# Mutating a minibinder against a phage protein

The target is a phage protein, or possibly a single domain of one, and the binder is a helical miniprotein of 65 residues. None of the binders described here has been made or assayed, so all structures and binding effects are computed.

Target sequence: MELTFKDLKEKRTKLVEAQWNLQDKLQEKASELLREYSGSLDLTSREWTGSDGTRWPYVDIGIWEEEGKFFPVLIPQLNMDSRYHLNFVIATTLDDSPLTGGYRQGVSISLWYENSSFYAEVGSGDDVSRFSVSSQLGGFYQVCNAIKALISSSMDRAMPDIPAN

Starting binder sequence: MEELLEMLQNVARKYFLPAGEYRELERMWKAIKNDPNSTEKDREELRKAIIEAAEKYEKLDKALQ

Folding the sequences together gives this model.
Amino acid sequence: MELTFKDLKEKRTKLVEAQWNLQDKLQEKASELLREYSGSLDLTSREWTGSDGTRWPYVDIGIWEEEGKFFPVLIPQLNMDSRYHLNFVIATTLDDSPLTGGYRQGVSISLWYENSSFYAEVGSGDDVSRFSVSSQLGGFYQVCNAIKALISSSMDRAMPDIPAN
Amino acid sequence: MEELLEMLQNVARKYFLPAGEYRELERMWKAIKNDPNSTEKDREELRKAIIEAAEKYEKLDKALQ
Repeated sequence: MELTFKDLKEKRTKLVEAQWNLQDKLQEKASELLREYSGSLDLTSREWTGSDGTRWPYVDIGIWEEEGKFFPVLIPQLNMDSRYHLNFVIATTLDDSPLTGGYRQGVSISLWYENSSFYAEVGSGDDVSRFSVSSQLGGFYQVCNAIKALISSSMDRAMPDIPAN
Repeated sequence: MEELLEMLQNVARKYFLPAGEYRELERMWKAIKNDPNSTEKDREELRKAIIEAAEKYEKLDKALQ
């Protein structure tokens, strides 16, 4: 059987459709993670109000830009990398004071499928945790705890030595 | 029209709207924007759909908390 232009074009069309379908599935999982994570924080409001009246989310999704700067994006704007991993940042606001607020701690997330199993990775560099994630509701429980643990431990490491004794 | 897109984006951000639901609403917005015969009724229907999406996920978020 000889390959023709038509055969190659049809194969590319099927490849592109499969890539889009996979990206949609990963984006849906990102939405689920964000909802489970935000819910686990026991927030009384999903937003806080800045000094100029602007409403800001406590939990946001985005990407790292240059120098580790968080840049918010919408979930549909996320794209898979060449390994078919969806990479993004979950930012959590830890200071909601109207005059001084807006400090956000970002945590890197990677989501992917491997051999029909779903995986999540939390963190970057030397602090990375990998989880096999259940498709059931609450399947992100360990991932959510890992995000909180990274935020908590980063503050522990930044705590100055205070002569308490 | 740009106010409606901003409204959609704010709802999507606030409630982590699933990508498929966002794209469907965005398609509606683009269709209205690009149609010279679109009416205020069309825009109000889109506004209602965006509000309904927000209400749906507000209820779901409360059930998860």

The site on the target includes a helical face carrying Asp24, Gln27, Ser31, Leu34, Arg35 and Ser38. Strands contribute Glu47, Pro57, Val59, Asp60 and Arg104, while Arg46 and Leu74 lie in loops and Pro76 in another helical segment. The binder meets this surface with three helices and the loop between the first two. Each trial mutates the baseline, meaning the best design so far, and is compared with it.

## Trial 1: R13W/D61E

Against the baseline, R13W/D61E is predicted to make a poorer binder. In the starting design, binder Arg13 in helix 1 rests on target Pro57 and forms a salt bridge with Asp60, despite the like charge of target Arg104 nearby. Binder Asp61 in helix 3 pairs with target Arg46. The double mutant cannot be placed reliably on the target, and this trial alone cannot separate the two mutations.

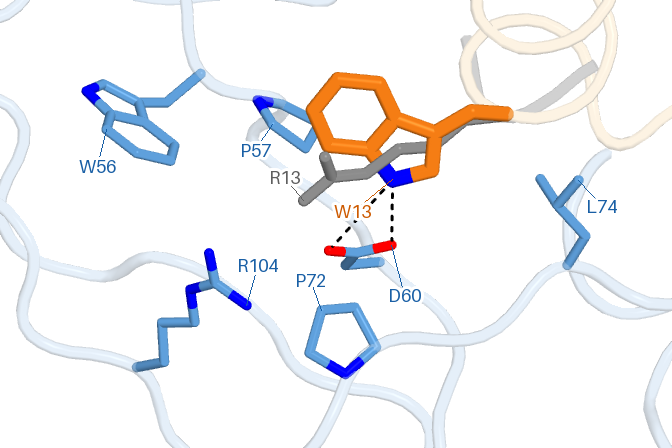
R13W near target Pro57, Asp60 and Arg104, with the old side chain in gray, the new one in orange and target residues in blue. The close-ups each come from a single predicted structure, whose polar contacts are dashed; the discussion ignores those that don't recur across predictions.

## Trial 2: R13W

Versus the baseline, R13W alone is predicted to give the weaker binder. Its position on the target is again uncertain, so the new contacts are unknown. Tryptophan is bulky and neutral, and the loss of the charge pair with target Asp60 is a plausible cause.

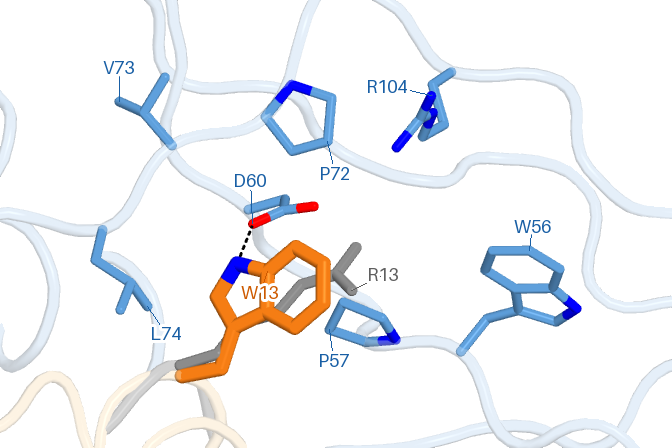
R13W with target Pro57, Asp60, Leu74 and Arg104.

## Trial 3: D61E

Predicted binding by the D61E variant resembles that of the baseline. Glutamate, longer by a methylene group, keeps the salt bridge with target Arg46, lies against that side chain and reaches a hydrogen bond with target Ser38. The added contacts bring no evident gain, and the mutation is not kept.

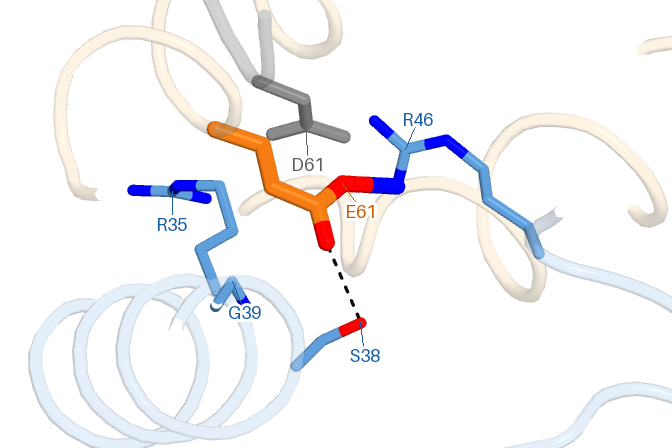
D61E with target Arg35, Ser38, Gly39 and Arg46.

## Trial 4: R13V

Here R13V is examined, and predicted binding is greatly diminished by it. No dependable bound structure emerges. Valine has neither the charge nor the reach to engage target Asp60, which suggests that the difficulty with tryptophan is not simply its bulk.

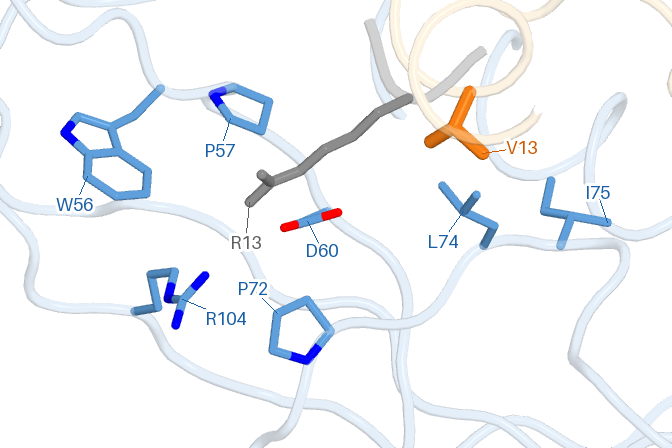
R13V with target Pro57, Asp60, Leu74 and Arg104.

## Trial 5: K14V

K14V in the binder is expected to raise affinity for the target. Lys14, in helix 1, lies against target Arg46 and Glu47, forming a backbone hydrogen bond to the first and a salt bridge with the second. Valine still touches both but shows neither polar interaction in this model. The contacts do not explain the gain, although a compact, neutral group may sit more easily beside Arg46 than a flexible, positive one. K14V enters the baseline.

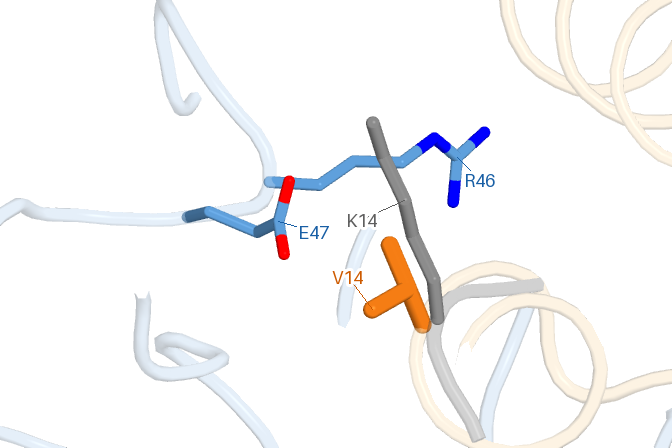
K14V with target Arg46 and Glu47.

## Trial 6: R13W

On the baseline that now carries Val14, R13W is predicted to make a far poorer binder. Like arginine, the tryptophan lies against target Pro57, Asp60 and Leu74, but it offers Asp60 a hydrogen bond in place of a salt bridge. Elsewhere, binder Phe16 loses touch with target Ser38, and binder Glu58 loses its salt bridge with target Arg46. The ring may therefore disturb the fit beyond its own position.

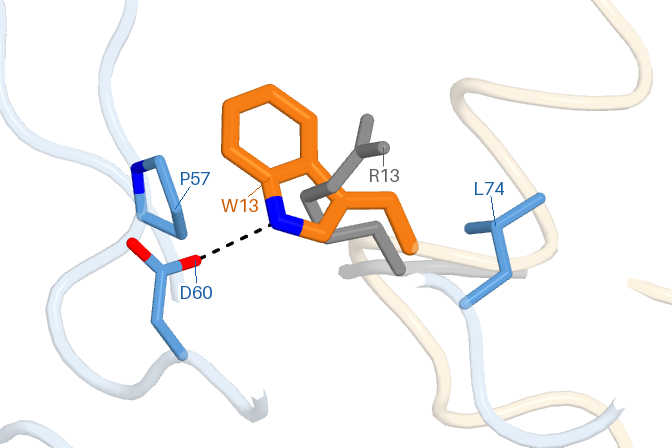
R13W with target Pro57, Asp60 and Leu74.

## Trial 7: F16K

Versus the baseline, the F16K variant is predicted to be much the weaker binder. Phe16, in the loop after helix 1, nestles against target Leu34, Arg35, Ser38 and Val59, while its backbone hydrogen-bonds to Ser31 and Arg35. The lysine variant has no trustworthy placement. It presumably suffers from losing a broad nonpolar ring and bringing positive charge close to target Arg35.

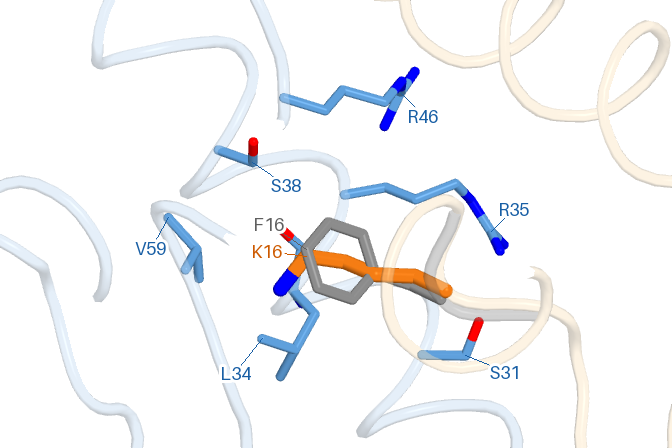
F16K, laid onto the earlier design's pose, with target Ser31, Leu34, Arg35, Ser38 and Val59.

## Trial 8: R13W/D61E

Predicted binding by the R13W/D61E variant trails that of the Val14 baseline. Trp13 extends to target Trp56 and again hydrogen-bonds to Asp60. Glu61 keeps the Arg46 salt bridge, but trades packing on target Arg35 and Arg46 for packing on Ser38 and Gly39, with a hydrogen bond to Ser38. Binder Ala12 and Leu64 gain contacts, while Phe16 loses its backbone bond to target Arg35. The setback is smaller than with R13W alone, so Glu61 may partly compensate.

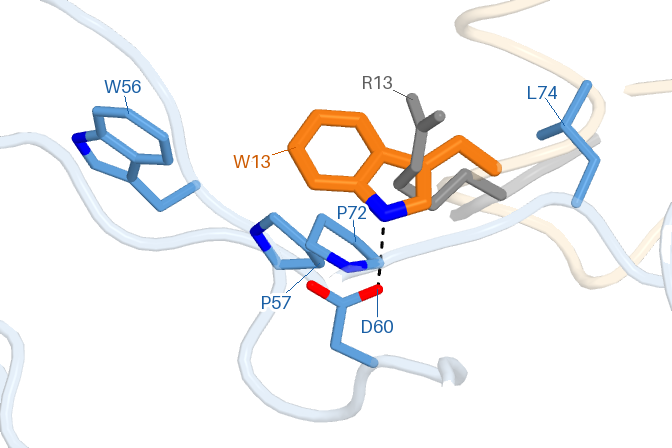
R13W with target Trp56, Pro57, Asp60 and Leu74.

## Trial 9: R13E/V14D

Here R13E/V14D is examined, and it sharply reduces predicted binding. The variant yields no reliable complex. In the baseline arrangement, the new carboxylates would face target Asp60 and Glu47, so repulsion is a likely explanation, though the share of each mutation is unknown.

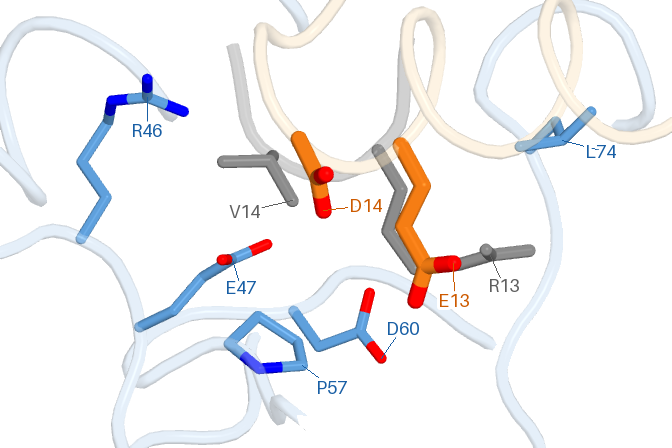
R13E/V14D with target Arg46, Glu47, Pro57, Asp60 and Leu74.

## Trial 10: A19P

A19P in the binder is expected to increase affinity. Ala19, early in helix 2, touches target Gln27 and Pro76. Proline keeps those contacts and also meets Glu28, while binder Tyr15 gains a backbone hydrogen bond to target Arg35. Proline is often well tolerated at the start of a helix, and here it may both fill space and steady the adjoining Phe16 loop. A19P joins K14V in the baseline.

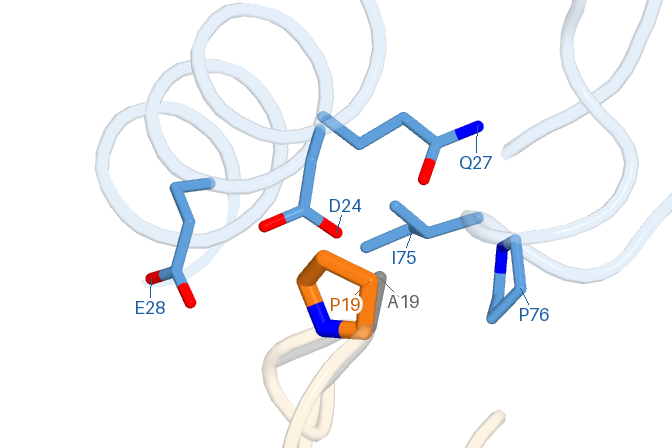
A19P with target Gln27, Glu28 and Pro76.

## Trial 11: R13Y

Against the baseline, R13Y is predicted to leave the binder poorer. Tyrosine retains contact with target Pro57, Asp60 and Leu74, spreads onto Ile61, Pro72 and Val73, and hydrogen-bonds to Asp60 and the backbone of target Ile61. This wider footprint apparently does not make up for the missing salt bridge.

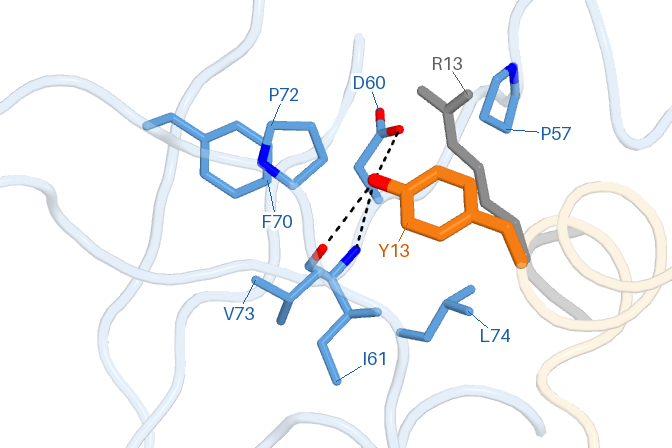
R13Y with target Pro57, Asp60, Ile61, Pro72, Val73 and Leu74.

## Trial 12: R13W/D61E

Versus the baseline with Val14 and Pro19, the R13W/D61E variant is predicted to be about as good a binder. Both side chains sit much as in trial 8. Trp13 forgoes the salt bridge with target Asp60, and Glu61 pairs with target Arg46 alone, whereas Asp61 here also pairs with Arg35. Binder Ala12, Leu64 and Gln65 gain packing, while Tyr15, Phe16 and Arg23 lose hydrogen bonds. These changes may balance, though the contacts do not show why the pair is now tolerated. The baseline stands.

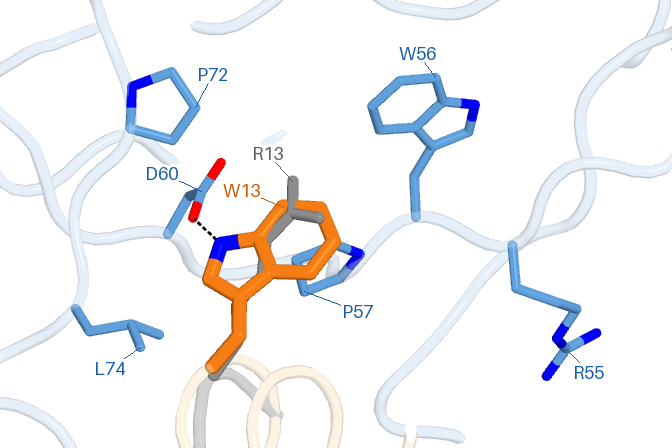
R13W with target Trp56, Pro57, Asp60 and Leu74.

## Trial 13: V14R/Y15F

Predicted binding by the V14R/Y15F variant falls far short of the baseline. Arg14 forms a salt bridge with target Glu47 and a backbone hydrogen bond to Arg46, but gives up valine's packing on Arg46. Phe15, at the end of helix 1, reproduces the tyrosine's contacts with target Arg35 and Arg46. Elsewhere, binder Arg13 parts from target Pro57, Pro19 from Pro76, and Glu58 from Arg46. A long, positive side chain at position 14 may unseat the binder, consistent with trial 5, but the loss of the tyrosine hydroxyl could also contribute.

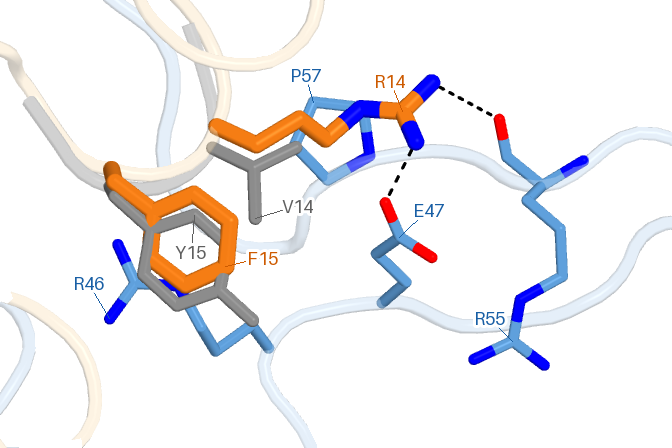
V14R/Y15F with target Arg46, Glu47, Arg55 and Pro57.

## Trial 14: Q9K

Here Q9K is examined, and predicted binding is essentially unaffected. Both glutamine and lysine at this helix 1 position lean on target Leu74. The contact probably relies on the aliphatic stretch they share, with the new charge finding no partner. Gln9 is retained.

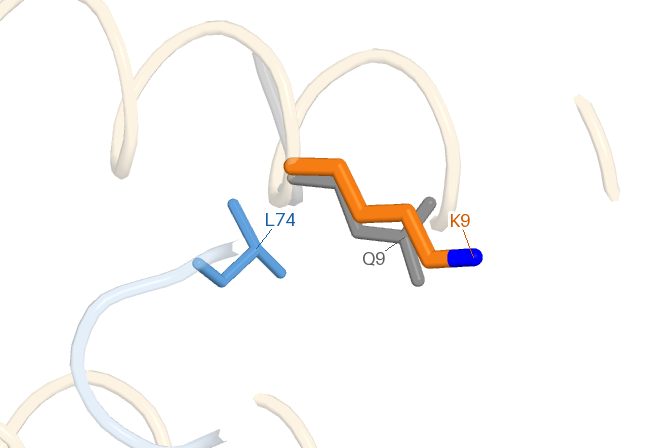
Q9K with target Leu74.

## Trial 15: P19A/D35N

P19A/D35N in the binder is expected to lower affinity. Alanine still touches target Gln27 and Pro76 but no longer reaches Glu28. Binder position 35 lies in a loop and makes no lasting contact with the target as either aspartate or asparagine. Given trial 10, removal of the proline is the likelier cause, although D35N is not tested alone.

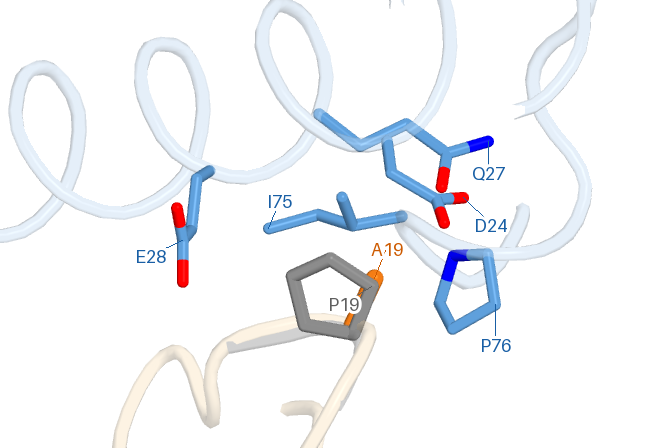
P19A with target Gln27, Glu28 and Pro76.

## Trial 16: N10H/D61E

Against the baseline, N10H/D61E is predicted to make a better binder. Asn10 in helix 1 only grazes target Glu47, whereas histidine hydrogen-bonds to it. Glu61 leaves target Arg35 but keeps the Arg46 salt bridge, lies against Ser38 and Gly39, and hydrogen-bonds to Ser38 and the Gly39 backbone. Binder Leu64 and Gln65 gain contact with target Glu36 and Gly39, respectively, while Tyr15 loses its backbone bond to Arg35. D61E alone was neutral on the starting design, but neither mutation is isolated on this baseline, so the gain belongs to the pair. Both are kept.

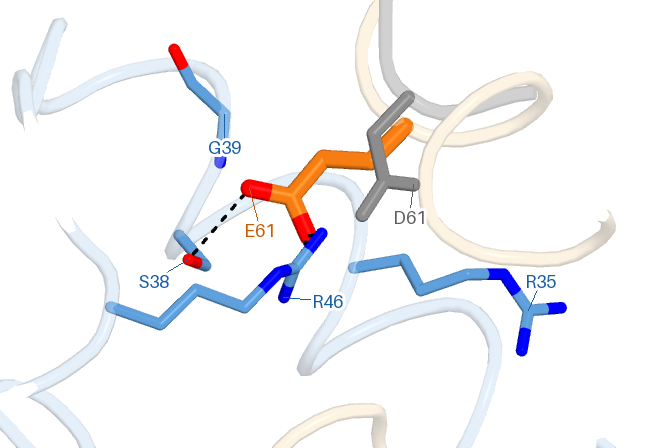
D61E with target Arg35, Ser38, Gly39 and Arg46.

## The final design and what the target favors

The best design overall carries N10H/K14V/A19P/D61E. It is predicted to bind far better than the starting design, and its interface is modelled with confidence.

Final binder sequence: MEELLEMLQHVARVYFLPPGEYRELERMWKAIKNDPNSTEKDREELRKAIIEAAEKYEKLEKALQ

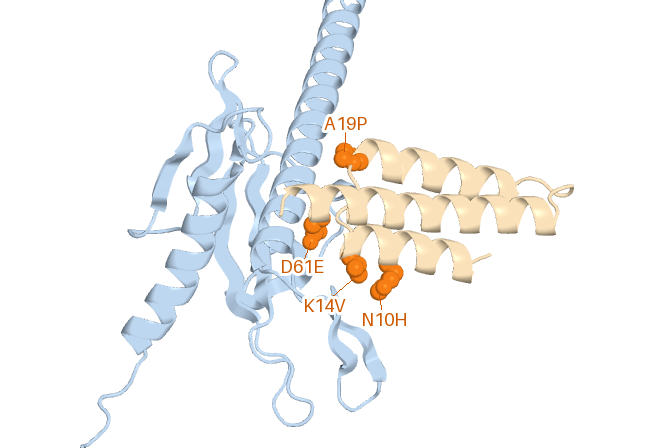
The whole final complex, with the target in pale blue, the binder in pale orange and the side chains that differ from the start as orange spheres.

The predictions favor two anchors present from the outset. One is arginine at binder position 13, paired with target Asp60; no variant that replaces it improves on its baseline, even with more extensive packing. The other is phenylalanine at position 16, against target Leu34, Arg35 and Val59, although lysine is the only alternative tried.

Around these, the predictions favor a compact, neutral residue at position 14 beside target Arg46 and Glu47, and proline at position 19 against Gln27, Glu28 and Pro76. Histidine at position 10, bonding to target Glu47, is favored together with glutamate at position 61, which links target Ser38, Gly39 and Arg46. Position 9 accepts either glutamine or lysine.

The choices to avoid, on these predictions, are valine or an aromatic ring in place of Arg13, lysine at position 16, acids at both 13 and 14, and arginine at 14 combined with phenylalanine at 15. A salt bridge is favored at target Asp60, but neither design that offers one to Glu47 from position 14 matches its valine counterpart.